User: The target is acyl carrier protein from Nocardioides glacieisoli.

Target sequence: MRPSLTTAGAVPGARLDSALGRDQKSPARKGTSPMDEFLQFVAEIFEVDVSAISPDTRYGEIPEWDSLMHLRLIGEIEERYEVELPLDDASDIQTLRDFYALTQA

Starting nanobody, numbered sequentially: QVQLQESGGGLVQAGGSLRLSCAASGTNIEDLIMGWYRQAPGKERELVAGIFRGGRILYADSVKSRFTISRDNAKNTVYLQMNSLKPEDTAVYYCAAVEYGSDIADYWGQGTQVTVSS

Advisor: All structures and binding changes here are computed predictions, unconfirmed by measurement.

User: What does Phe52Leu/Ile104Leu do to the nanobody? Phe52 in CDR2 rests on target Leu71, Ile74 and Gly75, and Ile104 in CDR3 on target Arg72.

Advisor: It is predicted to weaken binding, so the start remains the baseline. Leu52 keeps only target Gly75, Leu104 shifts to target Glu47, and CDR3 backbone hydrogen bonds to target Arg72 and Glu76 are lost. Leucine may cover the target helix less well than the ring, though either edit could be responsible.

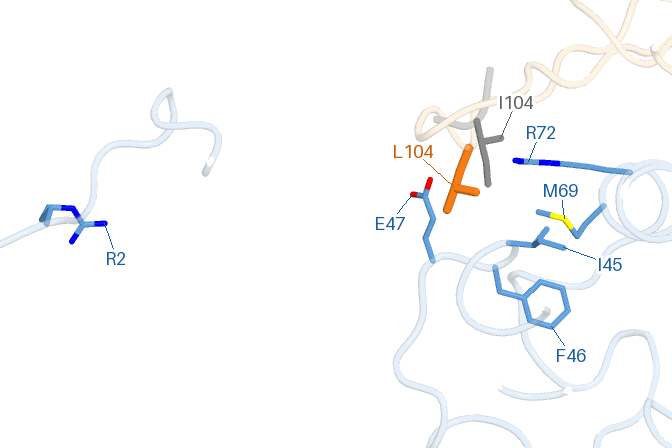
Ile104Leu near target Glu47 and Arg72, with the old side chain gray, the new orange and target residues blue. These views use one predicted model apiece and draw its polar contacts as dashes; a bond that most other predictions lack is treated as absent in the text.

User: And Arg56Tyr/Asp106Glu? Arg56 in CDR2 salt-bridges target Glu78 and hydrogen-bonds to the target's Leu85 backbone; Asp106 in CDR3 touches target Leu68.

Advisor: This mutant is a far poorer predicted binder. No reliable bound arrangement emerges, so its contacts are unknown.

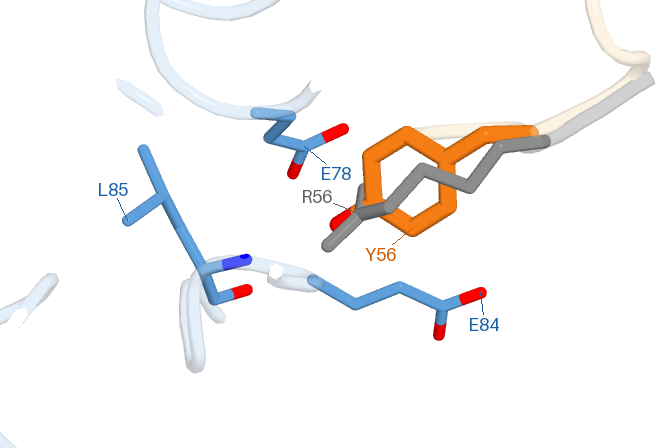
Arg56Tyr, overlaid on the earlier pose, with target Glu78, Glu84 and Leu85.

User: What about Phe52Tyr/Leu58Ile/Ser102Asn? Besides the ring on the helix, this changes Leu58, against target Leu87, and Ser102, which grazes target Glu47 and Arg72.

Advisor: It is expected to hurt badly. The complex is too uncertain to show why.

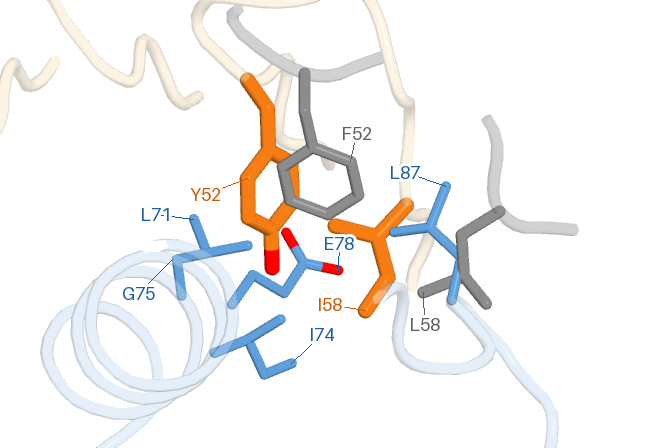
Phe52Tyr/Leu58Ile with target Leu71, Ile74 and Leu87.

User: Ile33 in CDR1 lies against target Leu71. How does Ile33Thr fare?

Advisor: It is predicted to diminish binding. Thr33 keeps that contact, and binder Arg56 gains a salt bridge to target Glu84, but a smaller, polar side chain probably suits the target's leucine less.

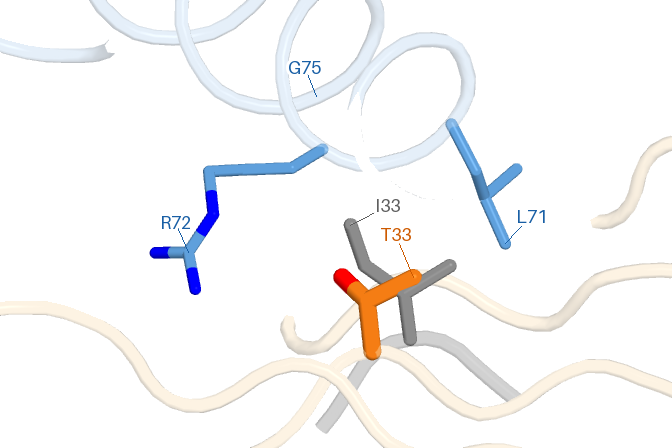
Ile33Thr with target Leu71, Arg72 and Gly75.

User: What of Arg56Asn/Val98Ile/Tyr100His? Arg56 pairs with target Glu78. In CDR3, Val98 touches target Leu68 and Arg72, and Tyr100 target Gly75, Glu76 and Glu79.

Advisor: This is predicted to strengthen binding and becomes the baseline. Asn56 hydrogen-bonds to the target's Glu78 and Leu85 backbone, and both it and binder Phe52 now reach target Leu87. Ile98 adds target Leu71, while His100 hydrogen-bonds to target Glu76. Fuller hydrophobic packing may explain the gain, but no single edit can be credited.

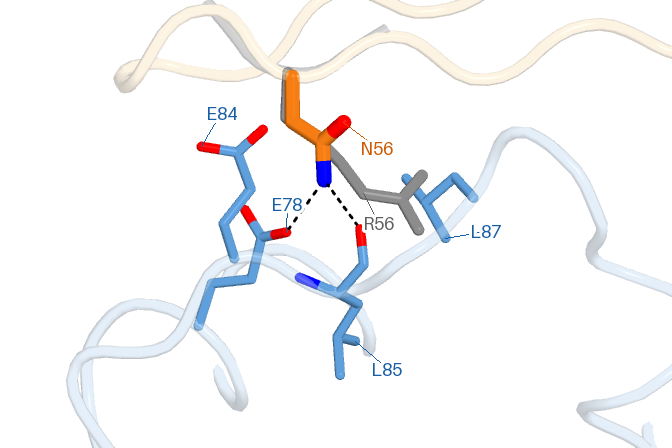
Arg56Asn with target Glu78, Leu85 and Leu87, the earlier binder overlaid on the mutant's pose.

User: And Phe52Met/Arg53His/Ile98Trp? Phe52 and Ile98 share target Leu71, and Arg53 in CDR2 salt-bridges target Glu79.

Advisor: It is predicted to be very harmful, with no dependable pose. A lost ring, lost charge or crowding by tryptophan could each contribute.

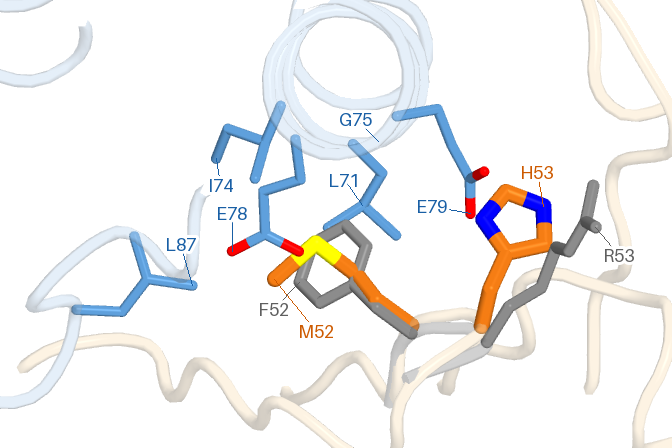
Phe52Met/Arg53His, overlaid on the earlier pose, with target Leu71, Ile74 and Glu79.

User: How about Ile98Tyr/Asp106Glu? Both original residues touch target Leu68, and in this baseline Asp106 salt-bridges target Arg72.

Advisor: The pair is predicted to weaken binding sharply. Placement is uncertain, but the larger side chains may fit poorly here.

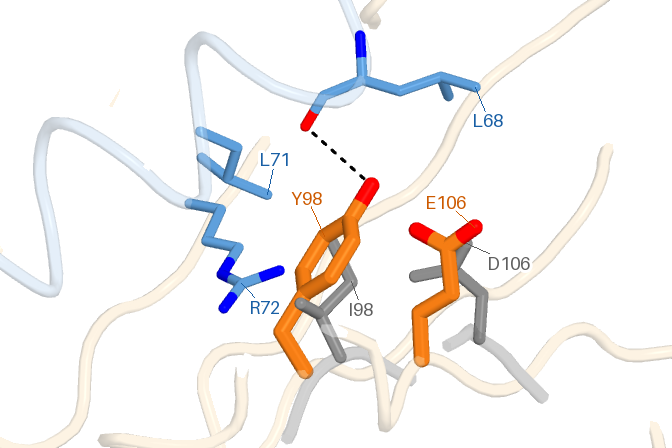
Ile98Tyr/Asp106Glu with target Leu68, Leu71 and Arg72.

User: What does Ile33Val do at the contact with target Leu71?

Advisor: It is expected to hurt greatly, leaving no trustworthy pose. Since valine is still nonpolar, this and the threonine mutant suggest that isoleucine's size matters.

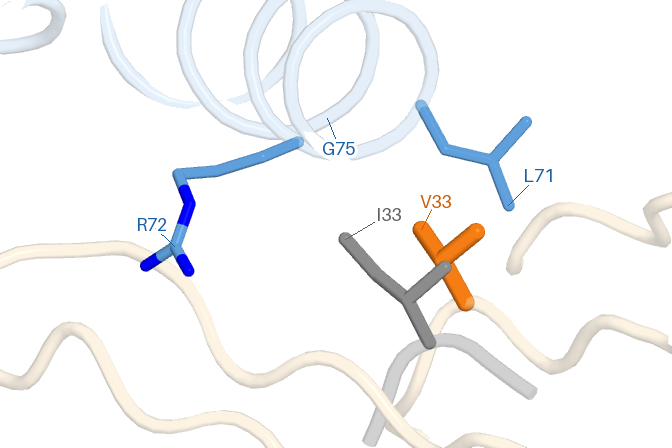
Ile33Val with target Leu71, Arg72 and Gly75.

User: And Asn56Ser/Ile57Val? Asn56 hydrogen-bonds to target Glu78 and Leu85, while Ile57 only brushes target Leu87.

Advisor: This is a much poorer predicted binder, with unresolved contacts. Serine may be too short to make the same hydrogen bonds.

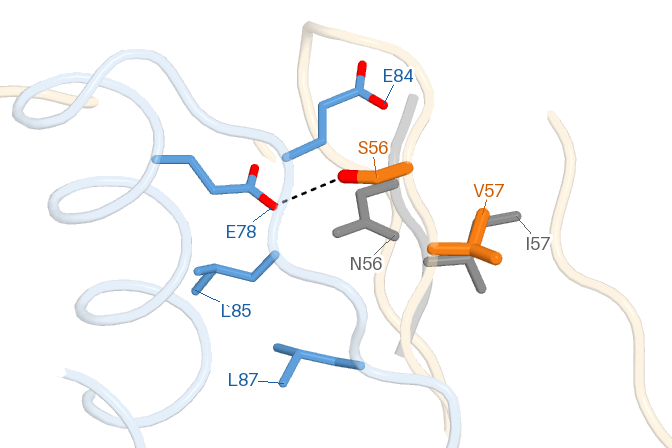
Asn56Ser/Ile57Val with target Glu78, Leu85 and Leu87.

User: What about Ile98Tyr/Gly101Lys/Asp106Glu? It combines the earlier pair near target Leu68 with an edit at Gly101, whose backbone hydrogen-bonds to target Glu76.

Advisor: It is predicted to diminish binding. Tyr98 keeps only target Arg72, Glu106 loses the salt bridge, and Lys101 finds no steady partner, though binder Ile33 gains target Gly75. The drop is smaller than for the pair alone, suggesting that the lysine offsets some harm.

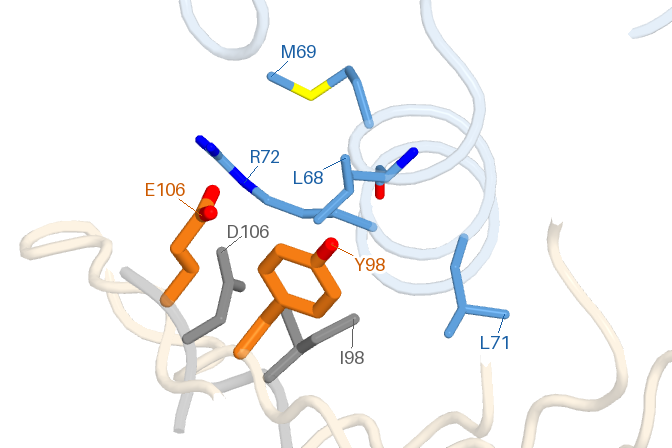
Ile98Tyr/Asp106Glu with target Leu68, Met69, Leu71 and Arg72.

User: Ile104 now only grazes target Arg72. What happens with Ile104Val?

Advisor: It is predicted to be very harmful. No convincing complex forms in the model, and so slight an original contact does not explain that.

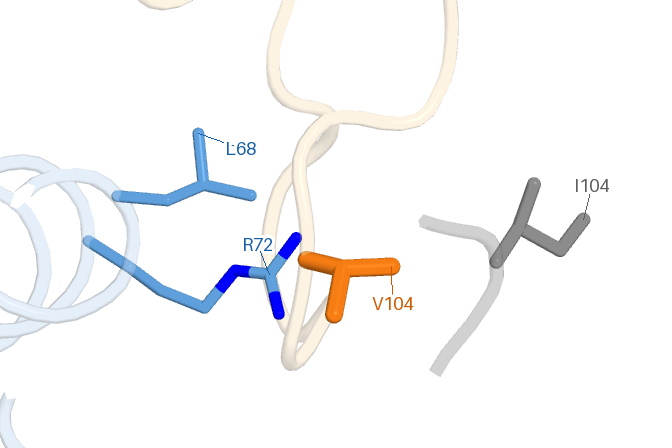
Ile104Val, overlaid on the earlier pose, with target Leu68 and Arg72.

User: And Phe52Ile/Ile57Gly, where Phe52 rests on target Leu87 and the helix, and Ile57 skims that leucine?

Advisor: This is expected to hurt severely, and the pose is undetermined. Losing the ring may cost packing, while glycine may loosen CDR2.

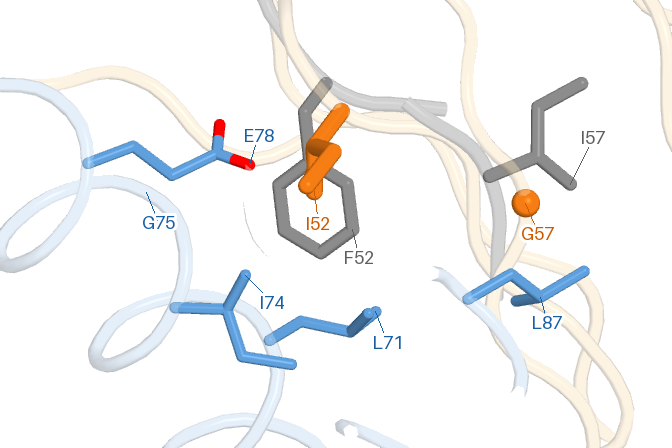
Phe52Ile/Ile57Gly with target Leu71, Ile74 and Leu87.

User: How does Asn56Val/Ser102Gly fare? Asn56 bonds to target Glu78, and Ser102 scarcely reaches target Arg72.

Advisor: It is predicted to diminish binding greatly. The new contacts are unclear, but valine's side chain cannot hydrogen-bond, which may contribute.

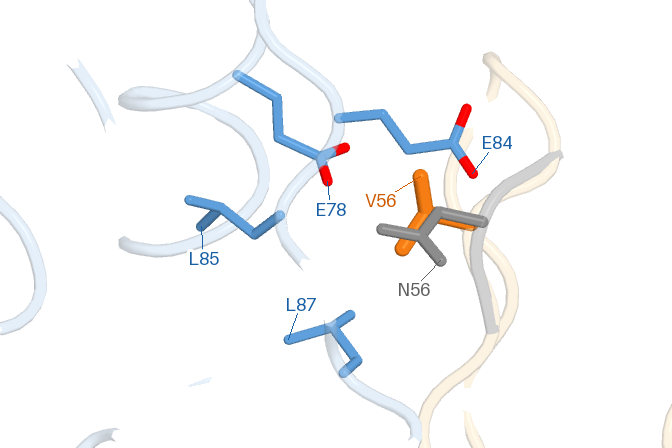
Asn56Val, overlaid on the earlier pose, with target Glu78 and Leu85.

User: What of Phe52Val/Ile57Leu/Asp103Thr? The first two sit by target Leu87, and Asp103 lies near the like-charged target Glu47.

Advisor: The mutant is a far poorer predicted binder and cannot be placed reliably. Any relief of repulsion seems outweighed, perhaps by loss of the ring.

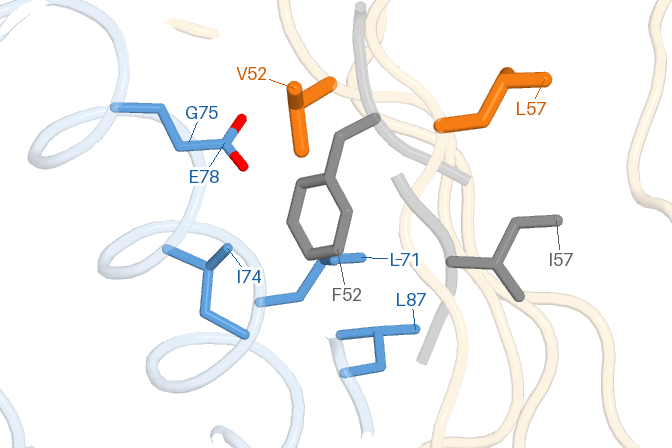
Phe52Val/Ile57Leu with target Leu71, Ile74 and Leu87.

User: And Gly50Pro/Phe52Tyr/Ile98Lys? All three original residues meet target Leu71, Gly50 only faintly.

Advisor: Together they are predicted to weaken binding drastically, with no settled pose. Proline might distort the strand, and lysine would bring charge to a hydrophobic patch beside target Arg72.

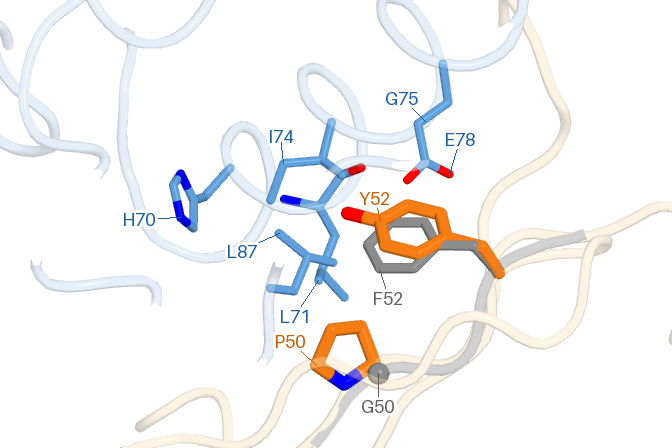
Gly50Pro/Phe52Tyr, overlaid on the earlier pose, with target His70, Leu71 and Ile74.

User: What about Phe52Leu/Leu58Val/His100Ala? Phe52 and Leu58 share target Leu87, and His100 contacts target Glu76 and Glu79.

Advisor: It is expected to hurt a great deal. The geometry is uncertain, but shrinking all three plausibly leaves gaps.

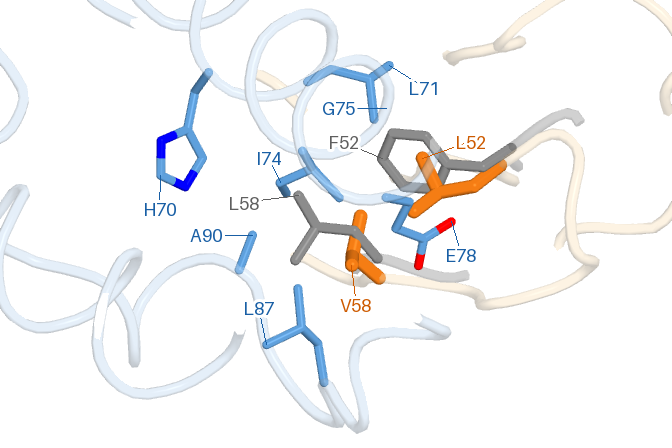
Phe52Leu/Leu58Val with target Leu71, Ile74 and Leu87.

User: What does Gly101Lys do alone, given glycine's backbone bond to target Glu76?

Advisor: It is predicted to boost binding and joins the baseline. The hydrogen bond disappears and Lys101 only brushes target Arg72 and Glu76, so contacts do not explain the gain. General attraction to the acidic surface is one possibility.

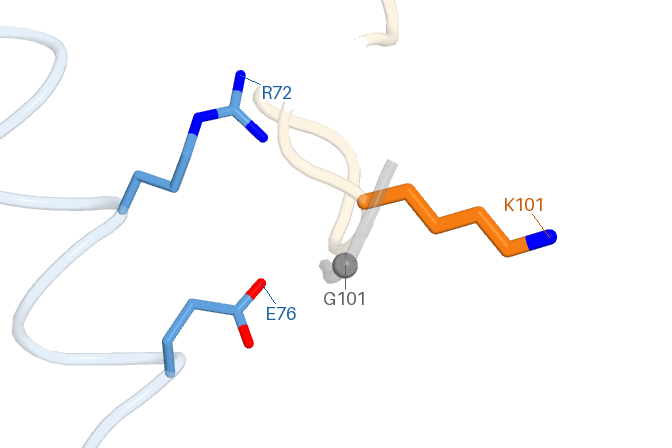
Gly101Lys with target Arg72 and Glu76.

User: And Arg53Leu, at the salt bridge to target Glu79?

Advisor: This edit is predicted to be harmful. Leu53 makes no lasting target contact, suggesting that the charge pair is useful.

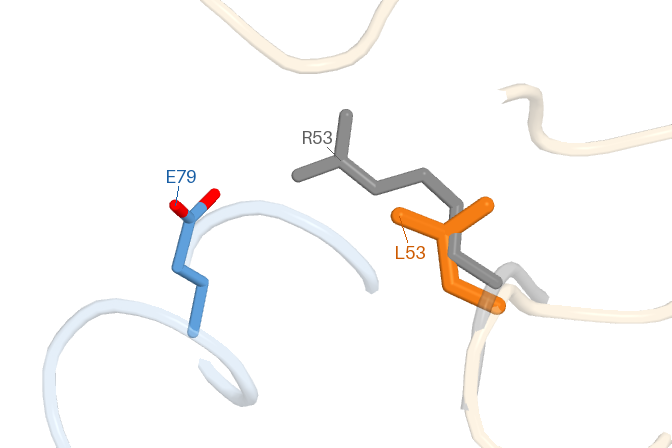
Arg53Leu with target Glu79.

User: How about His100Leu/Ile104Gly? His100 now hydrogen-bonds to target Glu76 and Glu79, and Ile104 skims target Arg72.

Advisor: The pair is expected to help, and both edits are kept. Leu100 lies against target Gly75, Glu76 and Glu79, while Gly104 stays marginal. Packing along the helix may compensate for the hydrogen bonds, but the two edits' effects cannot be separated.

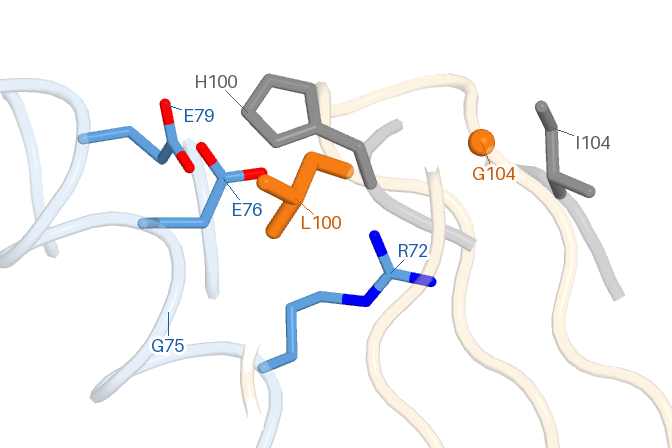
His100Leu/Ile104Gly with target Arg72, Gly75, Glu76 and Glu79.

User: Which design is best overall?

Advisor: The one carrying Arg56Asn/Val98Ile/Tyr100Leu/Gly101Lys/Ile104Gly, a far better predicted binder than the start, with a confidently modelled interface.

Its sequence: QVQLQESGGGLVQAGGSLRLSCAASGTNIEDLIMGWYRQAPGKERELVAGIFRGGNILYADSVKSRFTISRDNAKNTVYLQMNSLKPEDTAVYYCAAIELKSDGADYWGQGTQVTVSS

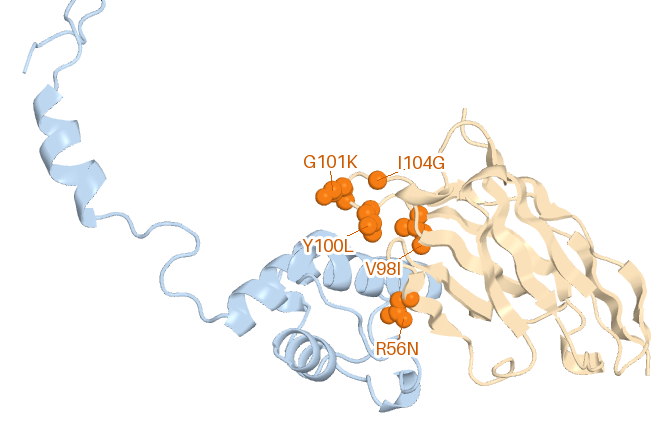
The final complex, target pale blue and binder pale orange, with side chains that differ from the start as orange spheres.

User: What does this target want from a binder?

Advisor: The predictions favor close hydrophobic cover of target Leu68, Leu71, Ile74 and Leu87. The binder supplies it through Ile33, Phe52, Leu58 and Ile98, backed by framework Tyr37, Leu47 and Trp108, with Leu100 further along the helix.

Around that patch they favor matched polar partners: Arg53 for target Glu79, Asn56 for the target's Glu78 and Leu85 backbone, and Asp106 for target Arg72. Lysine is preferred to glycine at binder position 101, despite having no firm partner.

They disfavor shrinking binder Ile33, removing Arg53's charge and placing valine at 104, although glycine is accommodated there alongside Leu100. Replacing Phe52, lengthening Asp106 or putting an aromatic or charged residue at 98 also looks unfavorable, though that evidence comes only from combined edits.